# Mutational analysis of a minibinder against ribosomal protein uL13

The target was large ribosomal subunit protein uL13 from the Patescibacteria group.

Target sequence: MSKRKTVVFDATGEKPGRLATKIATVLMGKHKATYEPHVDGGDKVVVENSAGIVLTGKKIDQKLFRHHSMHPGGLKEIPLKKVLKENPEEVVRHAVIKMLPKNKLRAGRLNRLTFKTK

Starting binder sequence: PFYGSEEYQILLRRLVILAKFLGEDAKVLLRNAMEKVKNGEDVEKVASQRLSIMVLMAYEEDPGFLIRNGIDLKYREKFVKVLARVIEEALKQQ

Predicted starting complex, target first:
């Protein structure tokens, strides 16, 4: 019996945080009645059309700007900001990483997240 | 050639630093990468995905980690090739 299915999300018109919440729920298996926190019963996720993510540039800039203004060496975060602005997949992946509990299952859950351009 | 070069060795040491920082998470990611390649997936695509995961995880733990350790994403393609070679060599040792 196959234990993992593949769930496909269309990123077109989605905000990264809202999409990441949906992705994290599926990766953890919280969408299943059989969910248990210590069991890795989540599904595989494929995200399509990541270029269609709705990015509010001010929110991304404001997060990095707040970190910059609070740190004496504040420029350290600028290379990742550039990567995220140029790579919608990385924006979504980053949001999912922030939403998954930091435990032994996190790496395996992230292994099940993939991206397609169509 | 790139493999065996001083540049390759420098980038490999930086990936080792990243993997040590991530600890058990890096072991799980590498083990899963080896399984995917063993099952026929393209090693560079698998390596690219693993690099992305590790970089973002490291950034969330310590935003300055990548810069302090010379893990500059403008060299992403070279890091992917180094990691792909690590995966291939690990599979040969089984």
């Amino acid at each position: 019996m196959s234990k993992r299915k593949t769930v496909v999300f269309d990123a077109t018109g989605e905000k990264p945080g809202r999409l990441a919440t949906k992705i994290a729920t599926v990766l953890m298996g919280k969408h299943k009645a059989t969910y248990e926190p210590h069991v890795d019963g989540g599904d595989k996720v494929v995200v399509e059309n990541s270029a269609g993510i709705v990015l509010t540039g001010k929110k991304i800039d404001q997060k990095l700007f707040r970190h910059h203004s609070m740190h004496p060496g504040g420029l350290k975060e600028i290379p990742l900001k550039k990567v995220l602005k140029e790579n919608p997949e990385e924006v979504v992946r980053h949001a999912v990483i922030k939403m998954l509990p930091k435990n032994k299952l996190r790496a395996g859950r992230l292994n099940r997240l993939t991206f397609k351009t169509k | 050639p790139f493999y065996g070069s001083e540049e390759y060795q420098i980038l490999l040491r930086r990936l080792v630093i990243l993997a040590k920082f991530l600890g058990e998470d890096a072991k799980v990611l590498l083990r899963n990468a080896m399984e995917k390649v063993k099952n026929g997936e393209d090693v560079e695509k698998v390596a690219s995905q693993r690099l992305s995961i590790m970089v973002l995880m490291a950034y969330e733990e310590d935003p300055g980690f990548l810069i302090r350790n010379g893990i500059d994403l403008k060299y992403r393609e070279k890091f992917v090739k180094v990691l792909a070679r690590v995966i291939e060599e690990a599979l040969k040792q089984q």

All structures and binding outcomes described here were computed rather than measured.

## 1. Ser52Ile/Tyr59Glu

Predicted affinity was lower with Ser52Ile/Tyr59Glu, both in binder helix 3, than for the starting design, which remained the parent. Ser52 had hydrogen-bonded to target Glu90 and rested against Arg93, while Tyr59 had contacted target Leu80 and His94. The candidate could not be placed reliably, so its contacts were unknown. However, isoleucine cannot make the hydroxyl's hydrogen bond, and glutamate probably suited the leucine surface less than an aromatic ring did.

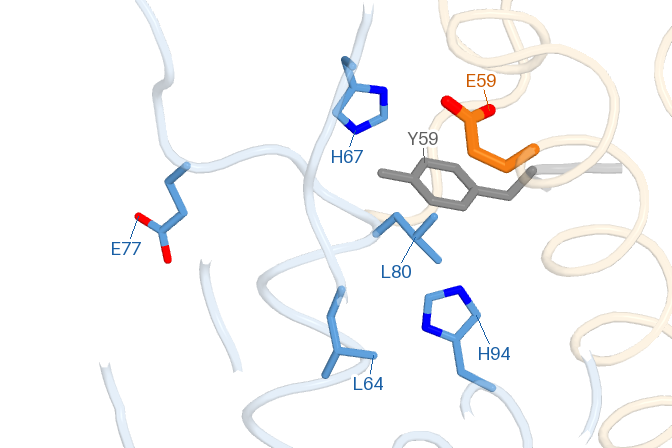
Tyr59Glu is shown with the old side chain in gray, the new one in orange and target residues, including Leu80 and His94, in blue. Throughout, dashed lines are the polar contacts of just the one model drawn; only those that persist from model to model count as bonds in the text.

## 2. Leu29Asp/Leu73Arg

Leu29Asp/Leu73Arg was predicted to destabilize the complex severely. In the parent, Leu29 in helix 2 lay against target Ala107, and loop residue Leu73 against target Val83. No dependable binding mode emerged, plausibly because both nonpolar contacts had received a charged side chain.

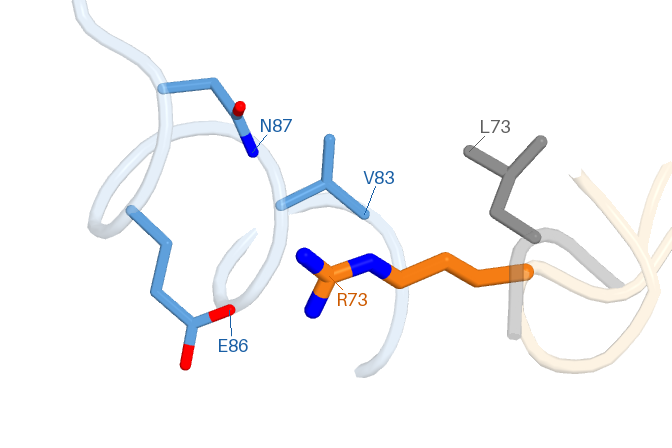
Leu73Arg is overlaid on the parent's pose beside target Val83, Glu86 and Asn87.

## 3. Ile53Glu/Ile67Met

Computed binding went down sharply with Ile53Glu/Ile67Met. Binder Ile53 in helix 3 had packed against target Leu110, and Ile67 in helix 4 against target Lys76. The new interface was uncertain. Burying a carboxylate beside a leucine seemed the likelier penalty, although the mutations were not separated.

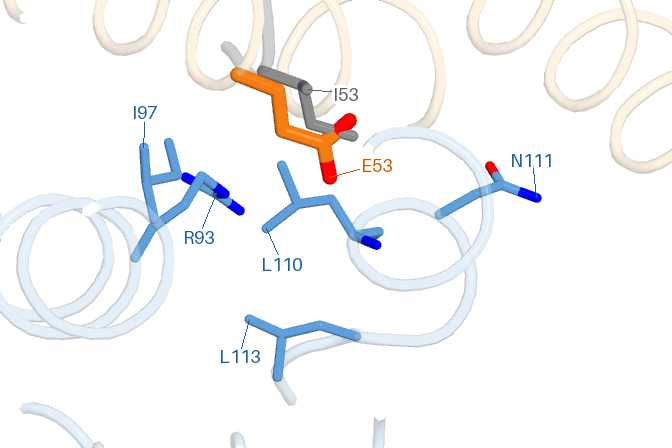
Ile53Glu is shown among target residues including Ile97, Leu110 and Leu113.

## 4. Leu56Arg/Glu61Asp

The helix 3 pair Leu56Arg/Glu61Asp had a strongly negative predicted effect. Leu56 had nestled among target Arg93, His94 and Ile97, and Glu61 had formed a salt bridge with target Lys102. With no trustworthy structure, the cause could only be inferred: arginine may have been repelled by the basic surroundings, and the shorter aspartate may have fallen short of the lysine.

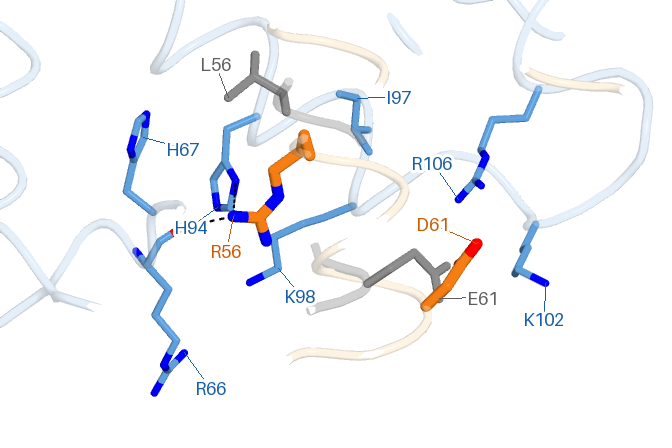
Leu56Arg/Glu61Asp appears with target residues including His94, Ile97 and Lys102.

## 5. Val28His/Lys36His

Val28His/Lys36His, in binder helix 2, lowered predicted affinity. Val28 had sat against target Ala107, whereas Lys36 had only grazed target Asn111. The candidate's placement was unresolved, and the old contacts did not reveal which histidine mattered.

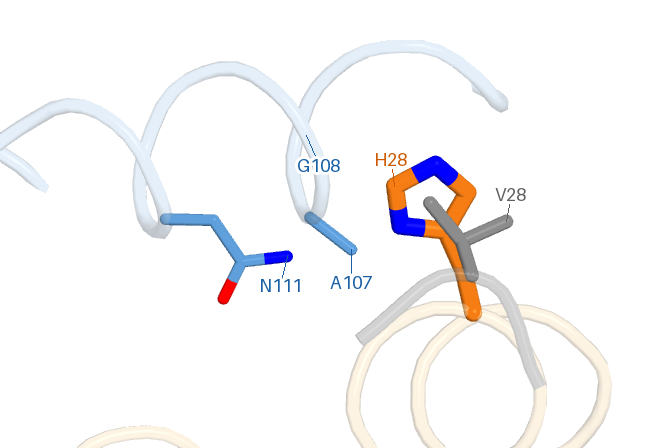
Val28His is shown near target Ala107, Gly108 and Asn111.

## 6. Asp25Lys/Leu56Phe

With Asp25Lys/Leu56Phe, computed binding went down. Asp25 in helix 2 had formed a salt bridge with target Arg106 and contacted Ala107; the lysine merely brushed Ala107. Phe56 kept target His94 and Ile97 as partners but exchanged Arg93 for Lys98. The binder shifted, and among other rearrangements its Glu60 lost a hydrogen bond to target His94. Either the charge reversal or the larger ring could have been responsible.

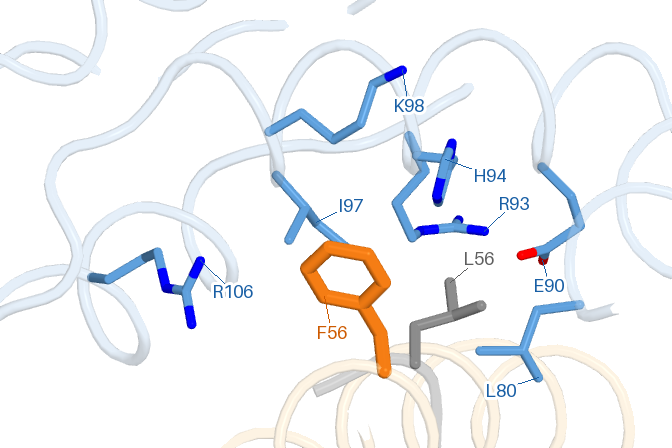
Leu56Phe is drawn with target residues including Arg93, His94, Ile97 and Lys98.

## 7. Leu56Glu/Arg68Lys

Predicted affinity was much lower for Leu56Glu/Arg68Lys, and no reliable complex was obtained. Binder Arg68 in helix 4 had lacked a persistent target contact, and lysine preserved its charge. Suspicion therefore fell on Glu56, which put a charge where leucine had packed against target Arg93, His94 and Ile97.

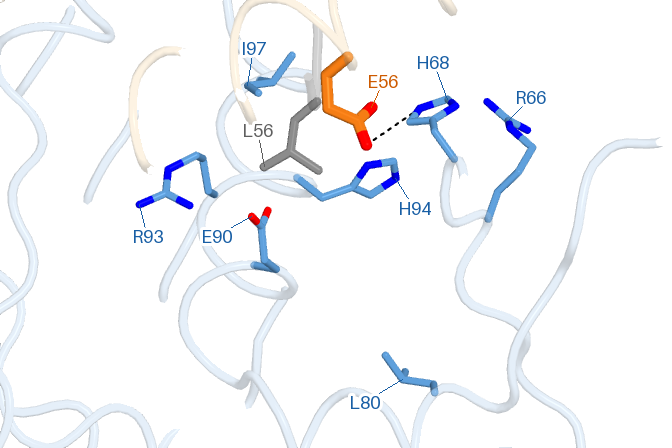
Leu56Glu is shown with nearby target residues, among them Glu90, Arg93, His94 and Ile97.

## 8. Lys74Ser

The loop mutation Lys74Ser was predicted to stabilize the complex, and this candidate became the parent. Neither lysine nor serine engaged the target consistently, so the contacts did not explain the gain.

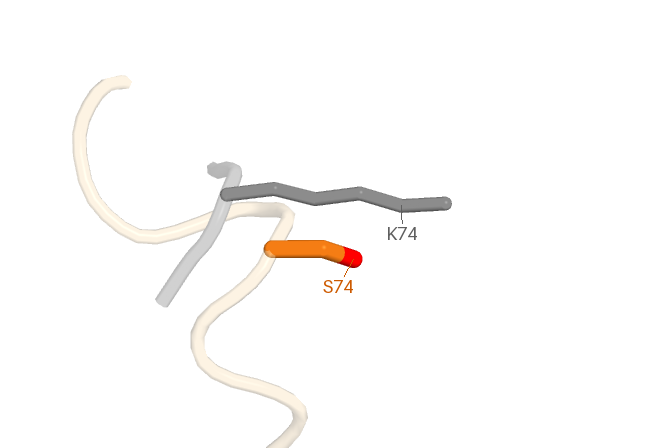
Lys74Ser is shown with no target residue close enough to be drawn.

## 9. Ile53Lys/Ile67Glu

Ile53Lys/Ile67Glu sent computed binding far down relative to the new parent. The two isoleucines had contacted target Leu110 and Lys76, respectively, and their replacements could not be positioned with confidence. Either charge at binder position 53 had now accompanied a large loss, suggesting a need for a nonpolar residue, although position 67 changed both times.

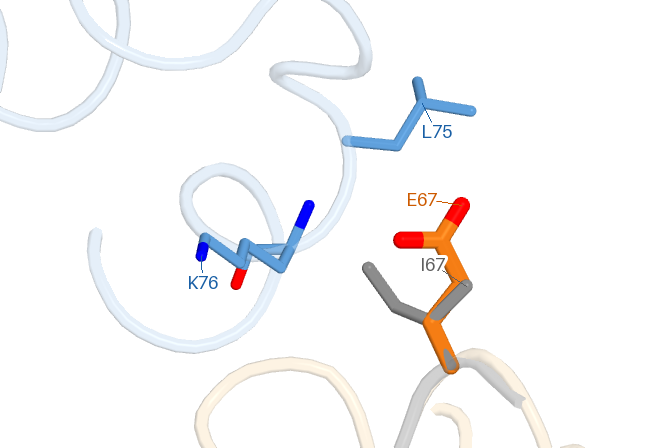
Ile67Glu is superimposed on the parent's pose next to target Leu75 and Lys76.

## 10. Asn32Asp/Tyr59His

The predicted effect of Asn32Asp/Tyr59His was positive, and both mutations were carried forward. Asp32 in helix 2 still lay against target Asn111, and His59 retained the tyrosine's contact with target Leu80. Binder Lys36 gained a hydrogen bond to the backbone of target Asn111. Asp32, one helical turn away, may have helped orient that lysine, but neither mutation could be credited alone.

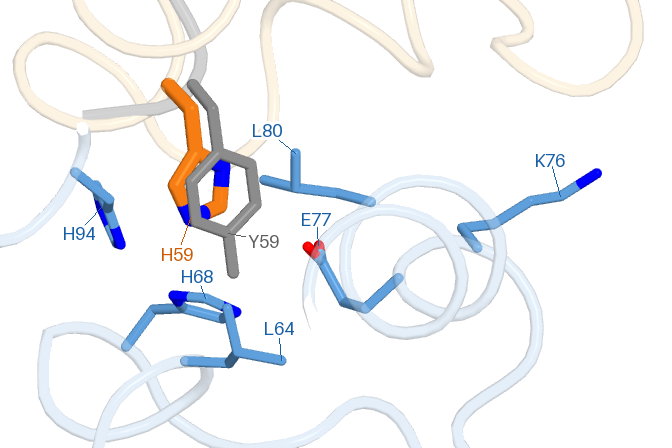
Tyr59His appears among target residues including Glu77, Leu80 and His94.

## 11. Leu73Met

Leu73Met left predicted affinity essentially unchanged and was not adopted. The leucine had contacted target Leu80 and Val83 in this parent, whereas methionine lay against target Pro79. One nonpolar patch apparently substituted for another.

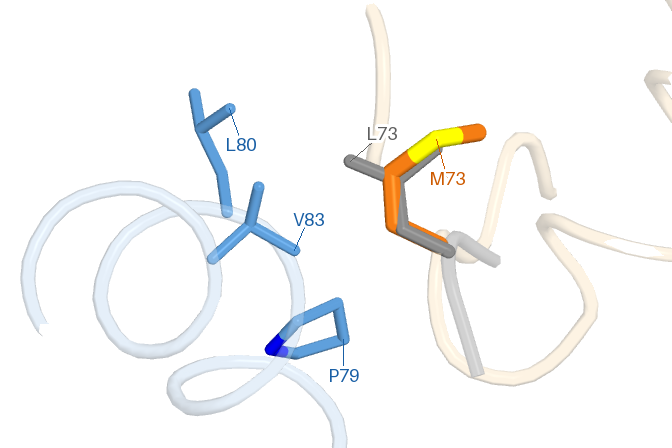
Leu73Met is shown beside target Pro79, Leu80 and Val83.

## 12. Glu61Gln/Asp72Phe

Glu61Gln/Asp72Phe was predicted to destabilize the complex greatly. Neutral Gln61 lost the salt bridge to target Lys102, while loop position 72 traded a marginal contact with target Pro79 for one with His71. The binder moved: its Met57 left target Ile97 and Leu110 for Ala107, and its Glu60 paired with target Arg106 while losing the hydrogen bond to His94. The missing charge pair may have helped hold helix 3 in position.

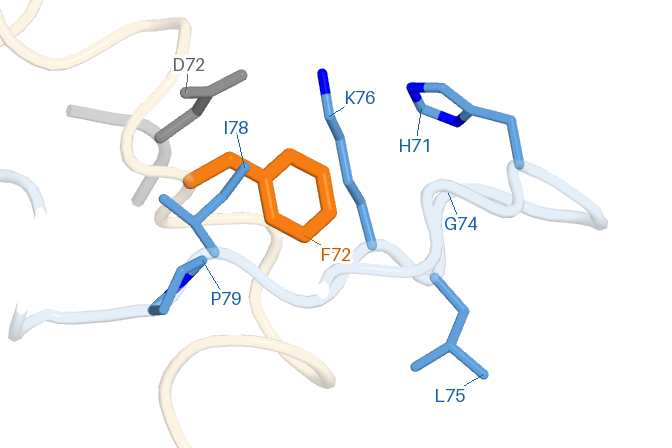
Asp72Phe is drawn with target residues including His71 and Pro79.

## 13. Arg50Phe/Leu56Glu

For Arg50Phe/Leu56Glu, the predicted effect was strongly negative, and the binding geometry was indeterminate. Phenylalanine could not replace the hydrogen bond from Arg50, in helix 3, to target Asn111. Glu56 again removed the leucine facing target Arg93, His94 and Ile97, and the repeated loss strengthened the case against a charge there.

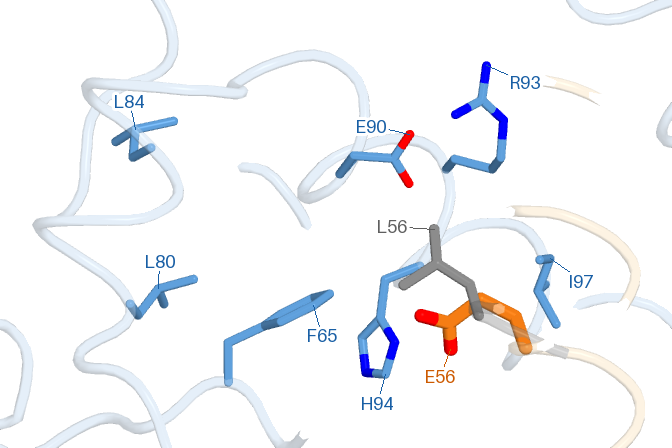
Leu56Glu is displayed with target residues including Leu80, Arg93, His94 and Ile97.

## 14. Lys36His/Glu61Gln

Computed binding went down steeply with Lys36His/Glu61Gln. Neither new residue held a lasting contact, so the hydrogen bond to the target Asn111 backbone and the original salt bridge to target Lys102 disappeared. Binder Glu60 left target His94 and paired with Lys102 and Arg106, which evidently did not compensate. Every candidate that replaced Glu61 had fared much worse, though always with a second mutation.

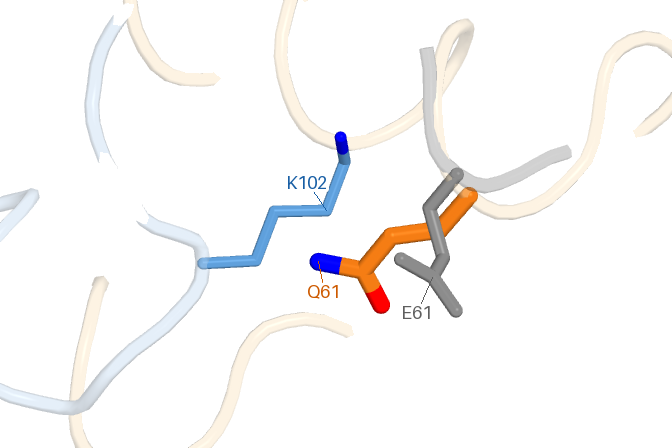
Glu61Gln is shown with target Lys102.

## 15. Met57Trp

Met57Trp alone gave a far lower predicted affinity. The methionine, in binder helix 3, had fitted among target Ile97, Arg106 and Leu110. No credible arrangement was found for the candidate, suggesting that the rigid indole was too large for a space filled by a flexible chain.

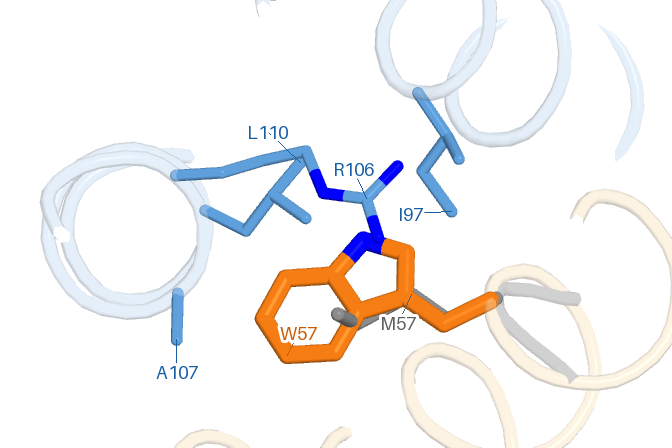
Met57Trp is laid onto the parent's pose among target Ile97, Arg106, Ala107 and Leu110.

## 16. Val28Phe/Leu73Tyr

The predicted effect of Val28Phe/Leu73Tyr was about neutral, so the parent was retained. Phe28 contacted target Ala107 and Gly108 but lacked the hydrogen bond that the Val28 backbone had made to target Asn111. Tyr73 preserved the contacts with target Leu80 and Val83. Binder Asp32 and Gln49 gained hydrogen bonds to target Asn111 as binder Lys36 lost its own, so gains and losses may have cancelled.

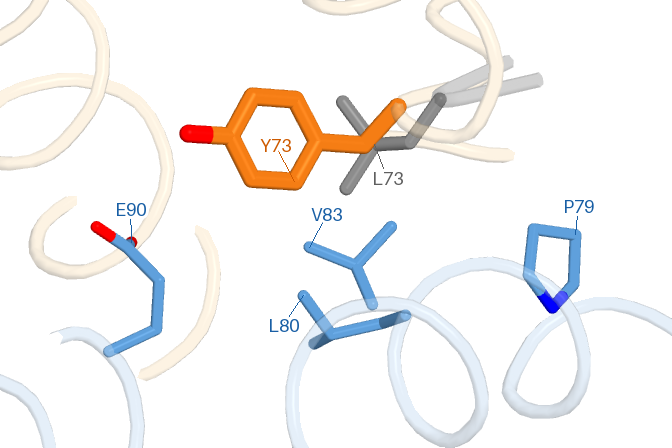
Leu73Tyr appears beside target Pro79, Leu80, Val83 and Glu90.

## 17. Leu30Met/Arg50Lys

Predicted affinity was higher with Leu30Met/Arg50Lys, and both mutations were kept. Position 30 in helix 2 had no sustained target contact before or after, and Lys50 hydrogen-bonded to target Asn111 as arginine had. The contacts thus left the improvement unexplained.

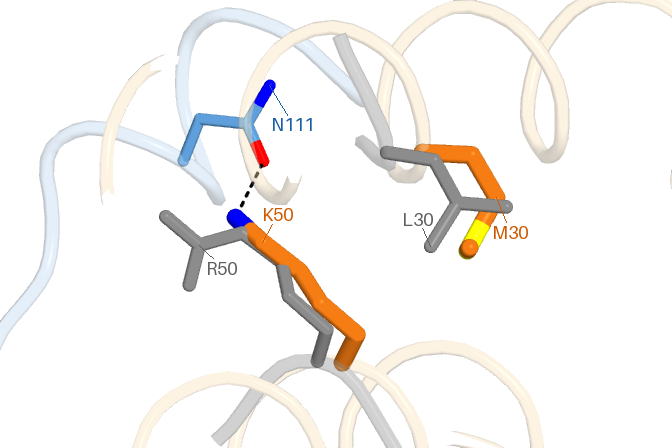
Leu30Met/Arg50Lys is shown with target Asn111.

## Final design and interface preferences

The best design carried Leu30Met/Asn32Asp/Arg50Lys/Tyr59His/Lys74Ser. Its predicted affinity was far higher than that of the starting design, and its interface was modelled with confidence.

Final binder sequence: PFYGSEEYQILLRRLVILAKFLGEDAKVLMRDAMEKVKNGEDVEKVASQKLSIMVLMAHEEDPGFLIRNGIDLSYREKFVKVLARVIEEALKQQ

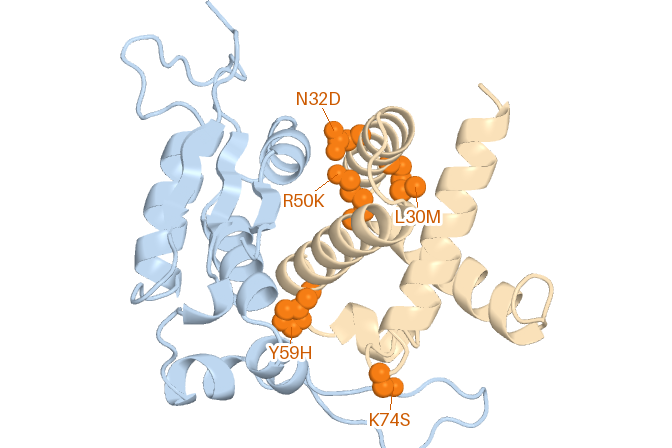
The final complex is shown with the target in pale blue, the binder in pale orange and side chains that differ from the start as orange spheres.

The predictions favored a nonpolar center on binder helix 3, with Ile53, Leu56 and Met57 covering target Ile97, Leu110 and their neighbors. Polar partners flanked it: Ser52 for target Glu90, Glu60 for target His94 and Glu61 for target Lys102. Binder Val28 and Leu29 supplied nonpolar contacts to target Ala107, while binder Asp32 and the hydrogen-bond donors Lys36 and Lys50 surrounded target Asn111. Near target Leu80, the models accepted histidine or tyrosine at binder position 59, and leucine, methionine or tyrosine at 73.

The predictions disfavored tryptophan at binder position 57. On the less direct evidence of paired mutations, they also argued against charges at 53 and 56, a charged pair at 29 and 73, and shortening or neutralizing Glu61. They favored preserving the central contacts while varying the periphery, including positions such as 74 that had no consistent contact with the target.